Side-chain changes in a minibinder for cytochrome c553

The target is periplasmic monoheme cytochrome c553 from Campylobacterales, a small electron carrier. The site is a patch of helices and neighbouring loops that mixes nonpolar, polar and positively charged side chains.

Target sequence: MTTTKKILVSIAILGSITLFANSGESLYKACASCHGANGEKAALGKSEVIKGWDSKKVQNALHGYKDGTYGKVMKGVMKGQVARLSDEDIKALGDYIATFK

Starting minibinder, 90 residues: SPEEEFARQFLEGMKEVLRDTLREHRRNRRRNRGNRRALRELDEKLERIIREFRRLIRIFLRLHFPPETQRRLEREFMREFEEFLEEAMQ

Modelled complex:
């Protein structure tokens, strides 16, 4: 392989490594049924609408749901939804949800 | 199993939300006593909400479990949900 082709293969391998991380978009698919495709729905008619939230606000709420310190009537449902999310997953979700306009 | 315990927590959370929804519905009916059209609309809205609860329980199980487990848990969870709903609506 020429030097140029070796460089291209190396870039492709690095790109493939990033494909193993959960994306905020992929993680949000489980949330969209309740919150809407762009965060526009009040989940079960009870949640705040999350469209317009910045990433930090989302991450704080998800961490709070996970440890049981945040939420009212949606606390139990959301705790179950977020229980398995890592800190990296929560950041990815927060960053993705923050893009909703 | 830990996975099934996770799903059980989801179902219990859904029951808690529905319990609150029914309290709100009863308050709304009291505020509209004597208004037949408003009461009919409130009852129809509640029926749509309950259908949404059933749909979301099924979606949750299908997202998180392989088909054999999902079908078993769906039967168990829907039976339990309907029993809860019947008691809560009394």
């Amino acid at each position: 392989m020429t030097t140029t082709k070796k460089i291209l293969v190396s870039i492709a391998i690095l790109g493939s490594i990033t494909l193993f991380a959960n994306s905020g978009e992929s993680l949000y698919k489980a949330c969209a049924s309740c919150h809407g495709a762009n965060g526009e729905k009040a989940a079960l008619g009870k949640s705040e609408v999350i469209k317009g939230w910045d990433s930090k606000k989302v991450q704080n709420a998800l961490h709070g749901y996970k440890d049981g310190t945040y939420g009212k009537v949606m606390k139990g449902v959301m705790k179950g939804q977020v229980a398995r999310l890592s800190d990296e997953d929560i950041k990815a979700l927060g960053d993705y949800i923050a893009t909703f306009k | 199993s830990p996975e099934e315990e996770f799903a059980r927590q989801f179902l219990e959370g859904m029951k808690e939300v529905l319990r609150d929804t029914l309290r709100e519905h009863r308050r709304n009916r009291r505020r509209n006593r004597g208004n037949r059209r408003a009461l009919r609309e409130l009852d129809e809205k509640l029926e749509r909400i309950i259908r949404e609860f059933r749909r979301l329980i099924r979606i949750f199980l299908r997202l998180h479990f392989p088909p054999e487990t999902q079908r078993r848990l769906e039967r168990e969870f829907m039976r339990e949900f309907e029993e809860f709903l019947e008691e809560a609506m009394q």

All structures and outcomes here come from computation, not measurement. Each design is compared with the parent, meaning the best design so far.

The binder begins with two helices on the site. From helix 1, Phe10, Met14 and Val17 cover the target's nonpolar Leu44, Val73, Met74 and Val77, while the binder's Asp20 and Glu24 pair with target Lys46. From helix 2, Phe53, Leu56, Phe60 and Leu63 lie across target Leu44, Ser33, Cys34, Gln81 and Ala30.

It seems that F6D, placed in the starting design, is highly favorable to predicted binding. Binder Phe6 rests against target Gly80 and Arg84, whereas Asp6 meets target Ala83 and forms a salt bridge with Arg84. Nearby, binder Gln9 picks up target Gly76, Lys79 and Gly80, although the binder's Val17 and Leu56 lose some packing. A bulky ring probably suits this polar edge poorly, so its removal may matter at least as much as the new charge pair. This design becomes the parent.

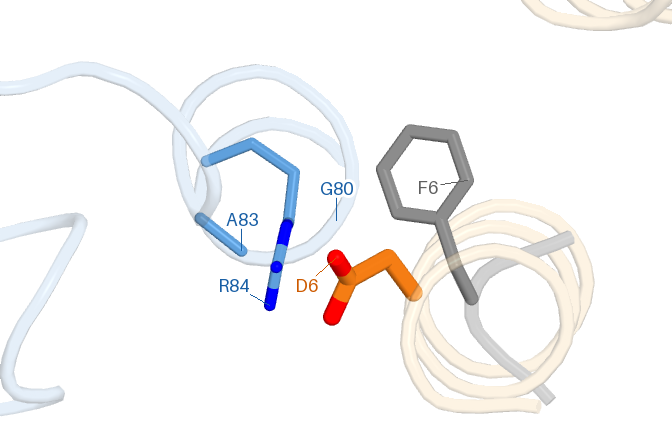
F6D, with the old side chain in gray, the new one in orange, and target Gly80, Ala83 and Arg84 in blue. Only one of the repeated predictions is pictured each time, with dashes for its possible hydrogen bonds; the text counts only contacts that most of the models share.

Next to the parent, the Q9T/I49T design is predicted to bind the target better. The shorter Thr9 stays against target Lys79 and Gly80 but gives up the glutamine's hydrogen bond to the Gly76 backbone, while binder Phe10 settles against target Gln81. Position 49, on helix 2, has no lasting contact with the target as either residue. The contacts do not clearly explain the gain, and neither change can be credited alone. Both are carried forward.

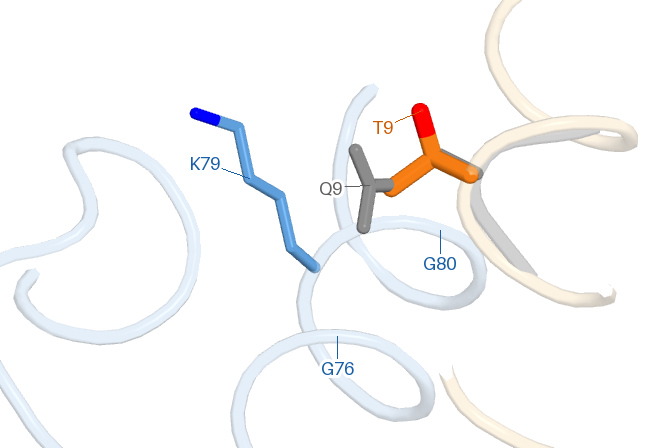
Q9T beside target Gly76, Lys79 and Gly80.

Summary for V17S: a large predicted setback. In the parent, Val17 sits against target Leu44 and Val73, but with serine there the binder cannot be placed reliably on the target. A small polar side chain is presumably a poor cover for this greasy patch. Valine stays.

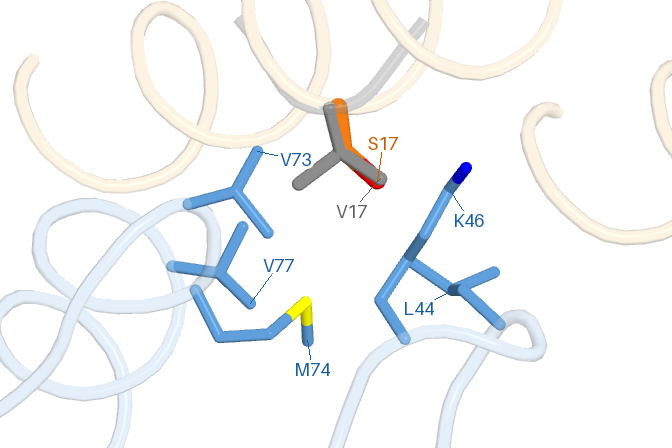
V17S among target Leu44, Lys46, Val73, Met74 and Val77.

If E24Y is made, binding to the target is expected to be poorer. Binder Glu24 forms a salt bridge with target Lys46, whereas tyrosine finds no stable partner. Losing the negative charge beside this loop lysine is the likely cost, and the change is dropped.

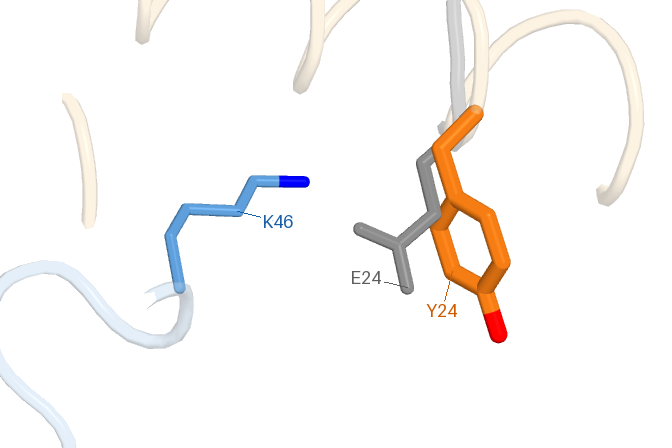
E24Y and target Lys46.

F10Y, placed in the parent, seems inconsequential for predicted binding. Either ring at binder position 10 lies against target Val77 and Gln81, which suggests that the ring does the work and the hydroxyl adds little. The parent keeps phenylalanine.

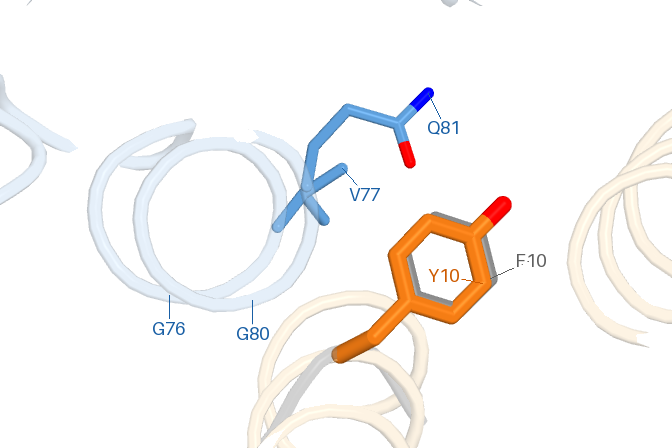
F10Y with target Gly76, Val77, Gly80 and Gln81.

Compared with the parent, P2W/M14W is predicted to bind far worse. Binder Pro2 only grazes target Arg84, while Trp2 spreads over target Gln81, Val82 and Arg84. Trp14 keeps the methionine's contacts with target Leu44 and Val77 and adds Met74. Binder Val17 shifts from target Leu44 to Met74, and binder Glu52 meets Leu44. More contact need not mean a better fit: the large rings may disturb how helix 1 sits, though either could be responsible. Neither is kept.

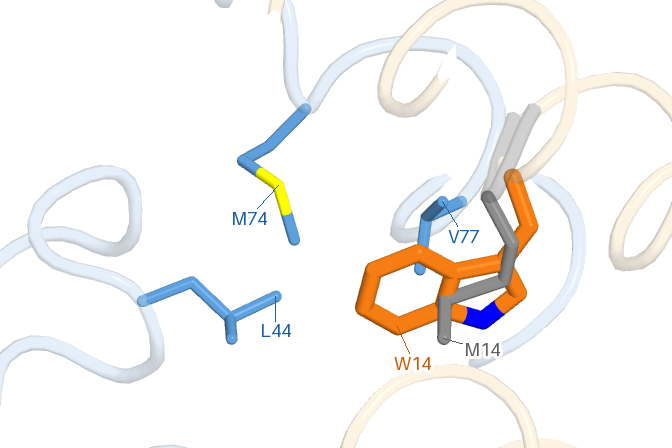
M14W against target Leu44, Met74 and Val77.

Summary for D6E/V17L: a large setback in computed binding. Glu6 preserves the aspartate's contact with target Ala83 and its salt bridge to Arg84. Leu17 reaches beyond target Leu44 and Val73 to Lys46 and Met74. On helix 2, Glu52 and Leu56 gain target Leu44, and binder Arg55 hydrogen-bonds to the backbone of target Ser33. These contacts do not explain the loss. One or both longer side chains may fit awkwardly, and the parent stands.

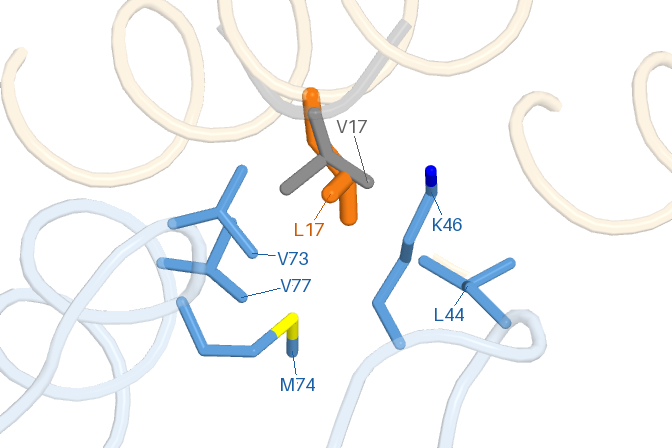
V17L among target Leu44, Lys46, Val73, Met74 and Val77.

If D20E/L56Y is made, predicted binding is comparable. Binder Asp20 has a salt bridge to target Lys46 and touches Val73, while Glu20 merely leans on the lysine. Tyr56 retains the leucine's contacts with target Ser33 and Cys34, adding Leu44 and a hydrogen bond to the Ser33 backbone. A loss and a gain may cancel, or both may be small. The pair is set aside.

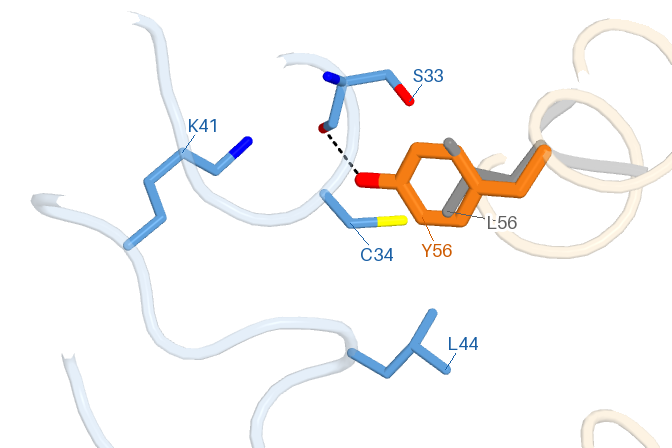
L56Y near target Ser33, Cys34, Lys41 and Leu44.

It seems that F10Y/R55V makes little difference to modelled binding. Tyr10 again takes over the phenylalanine's place on target Val77 and Gln81. Binder position 55 holds no steady contact as arginine or valine, which may be why it tolerates the swap. The parent is unchanged.

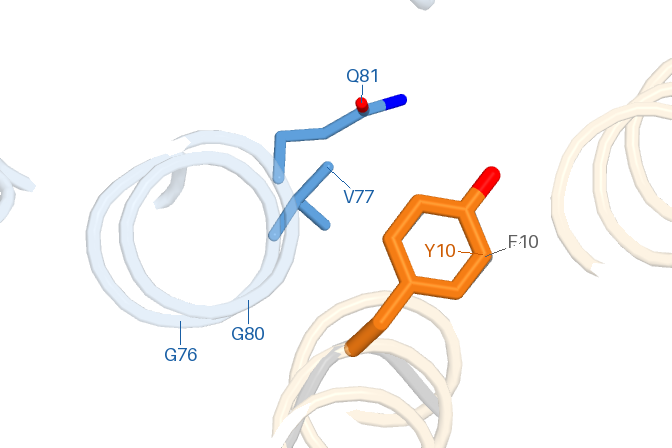
F10Y beside target Gly76, Val77, Gly80 and Gln81.

Next to the parent, G13A/M14Q is predicted to bind far worse. Binder Gly13 lightly brushes target Gly76 and Val77, and binder Met14 covers target Leu44 and Val77. The changed design has no trustworthy bound arrangement. An added methyl group may crowd the closely approaching helices, a polar amide may suit the nonpolar patch badly, or both. The changes are discarded.

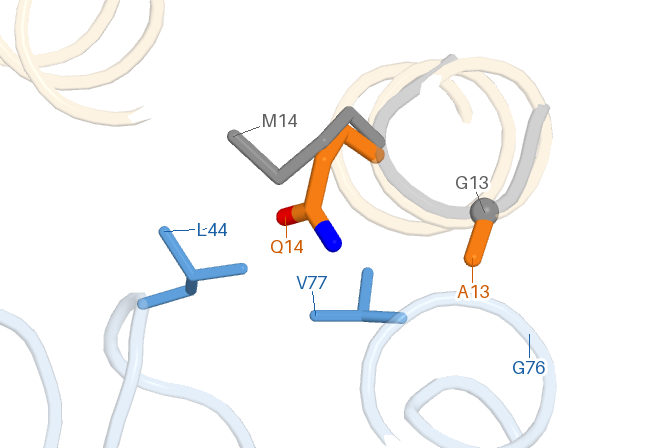
G13A/M14Q laid onto the parent's pose, with target Leu44, Gly76 and Val77.

Summary for D20E/I59R: neutral for predicted binding. Glu20 again touches target Lys46 but loses the salt bridge and the contact with Val73. On helix 2, Ile59 scarcely reaches target Ser33, whereas Arg59 hydrogen-bonds to it. One polar interaction may be making up for another. Neither change is adopted.

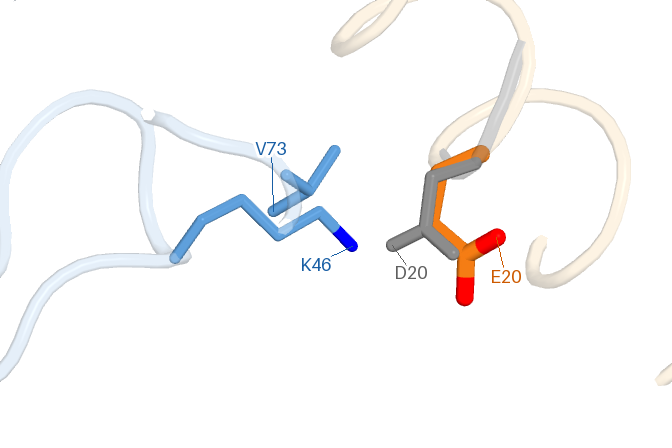
D20E with target Lys46 and Val73.

With F10Y/E52D, binding is expected to be comparable to the parent's. The ring at position 10 keeps target Val77 and Gln81. Shortening binder Glu52 removes only a glancing touch on target Ser33, apparently too weak to matter. The parent remains as it is.

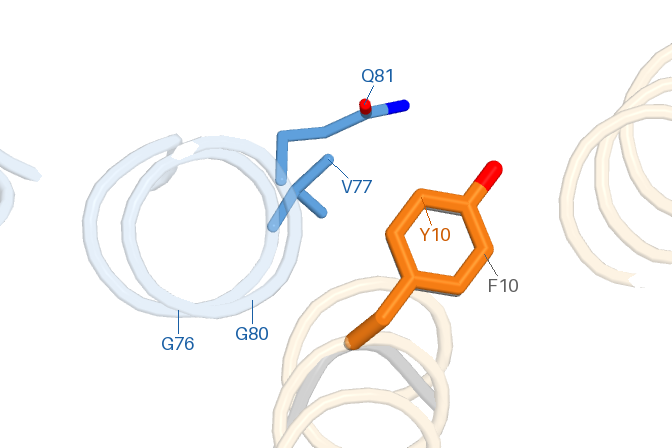
F10Y facing target Gly76, Val77, Gly80 and Gln81.

H64R, placed in the parent, appears favorable to predicted binding. His64, on helix 2, only just reaches target Gln81. Arginine lies along that residue and hydrogen-bonds to both its backbone and its side chain, while binder Asp6 slips off target Ala83. A long, flexible hydrogen-bond donor plausibly suits the oxygen atoms that the glutamine offers. This design becomes the parent.

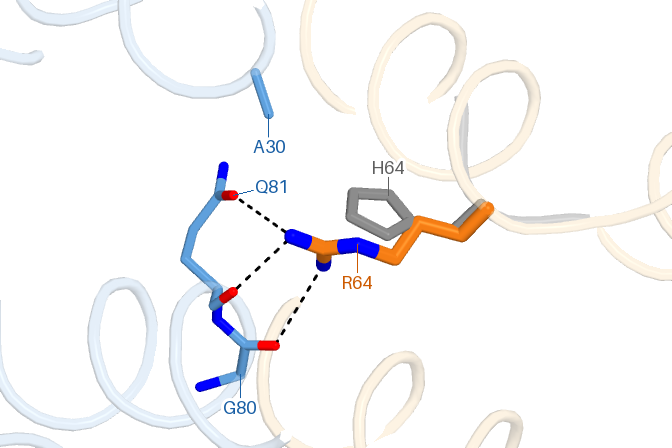
H64R near target Ala30, Gly80 and Gln81.

Against this parent, I59N/R64S is predicted to bind worse. Ile59 now rests on target Ser33, which Asn59 hardly touches, and the short Ser64 loses all of the arginine's hold on target Gln81. Binder Phe10 also leaves Gln81, and binder Asp6 shifts its packing from target Arg84 to Ala83. The lost hydrogen bonds are a likely cause, although position 59 may contribute. Neither change is kept.

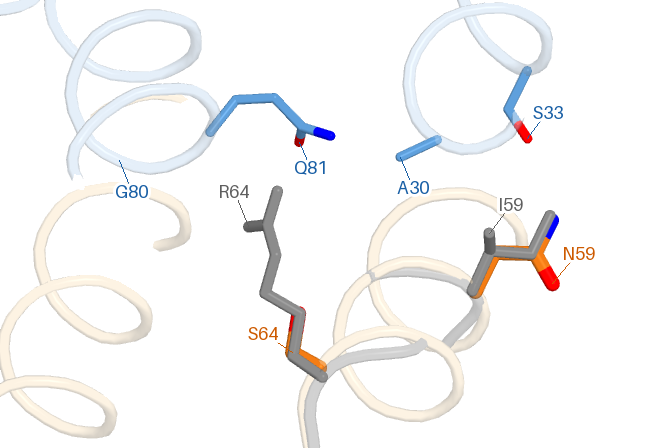
I59N/R64S with target Ala30, Ser33, Gly80 and Gln81.

Summary for D6A/F53M: a predicted improvement. Ala6 gives up the salt bridge to target Arg84 and only skims Gly80, Ala83 and Arg84, while binder Pro2 comes to rest on that arginine. Met53 contacts target Leu44, as the phenylalanine does. Binder Glu52 also gains Leu44, and binder Val17 trades it for target Met74. A salt bridge from position 6 thus looks dispensable, and a flexible methionine may fit the leucine well, but the two effects cannot be separated. Both changes are carried forward.

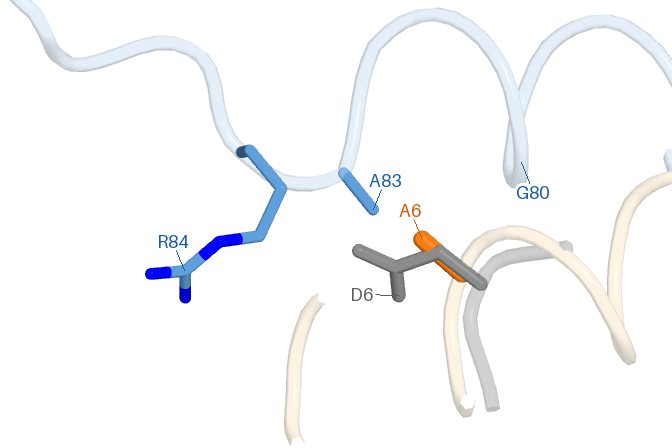
D6A beside target Gly80, Ala83 and Arg84.

If G13L is made, binding is expected to be far poorer. Binder Gly13 sits just within reach of target Gly76 and Val77, and with leucine no dependable complex emerges. Because this change comes alone, it supports the inference that the helices pass too closely here for a bulky side chain. Glycine stays.

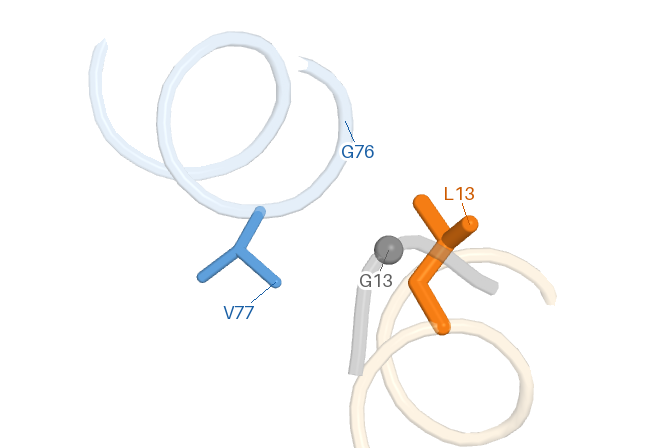
G13L opposite target Gly76 and Val77.

It seems that F10Y/D20H is inconsequential for predicted binding. Tyr10 keeps target Val77 but loses Gln81, and His20 keeps target Val73 but loses the salt bridge to Lys46. Binder Glu24 may be partner enough for that lysine. The parent is retained.

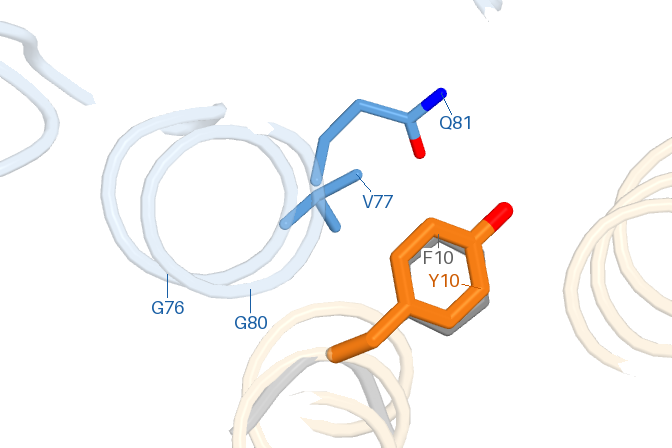
F10Y alongside target Gly76, Val77, Gly80 and Gln81.

The best design overall carries F6A/Q9T/I49T/F53M/H64R relative to the start. It is predicted to bind far better than the starting design, with a confidently modelled interface in which binder Glu3 supplies a salt bridge to target Arg84.

Final sequence: SPEEEAARTFLEGMKEVLRDTLREHRRNRRRNRGNRRALRELDEKLERTIREMRRLIRIFLRLRFPPETQRRLEREFMREFEEFLEEAMQ

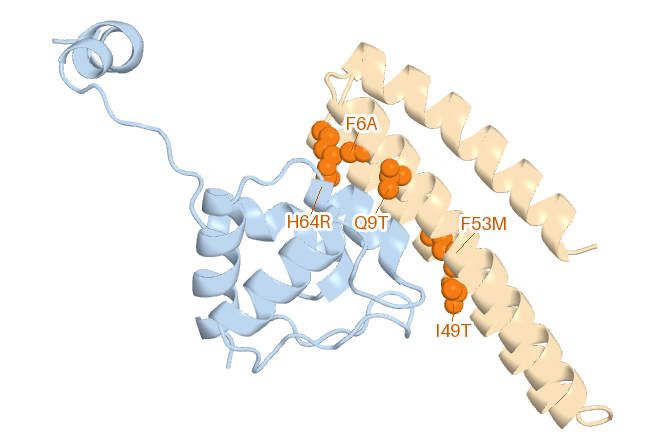
The whole final complex, with the target in pale blue, the binder in pale orange, and side chains that differ from the start as orange spheres.

For this target, the predictions favor a closely fitted nonpolar core on helix 1: phenylalanine or tyrosine at 10, glycine at 13, methionine at 14 and valine at 17, facing the patch around target Leu44, Val73, Met74 and Val77. On helix 2, they favor arginine at 64 to hydrogen-bond with target Gln81, alongside nonpolar packing from binder Met53, Leu56, Ile59, Phe60 and Leu63. At the edges, they favor glutamate at 24 for target Lys46 and a small residue at 6, with threonine at 9 and 49 supported only as a pair. Binder positions 20, 52 and 55 appear more forgiving.

The predictions argue against bulk at 13, serine at 17, phenylalanine at 6 and tyrosine in place of the acid at 24. With less certainty, because these changes come in pairs, they also discourage tryptophan at 2 or 14, glutamate at 6, alanine at 13, glutamine at 14, leucine at 17 and short polar residues at 59 and 64.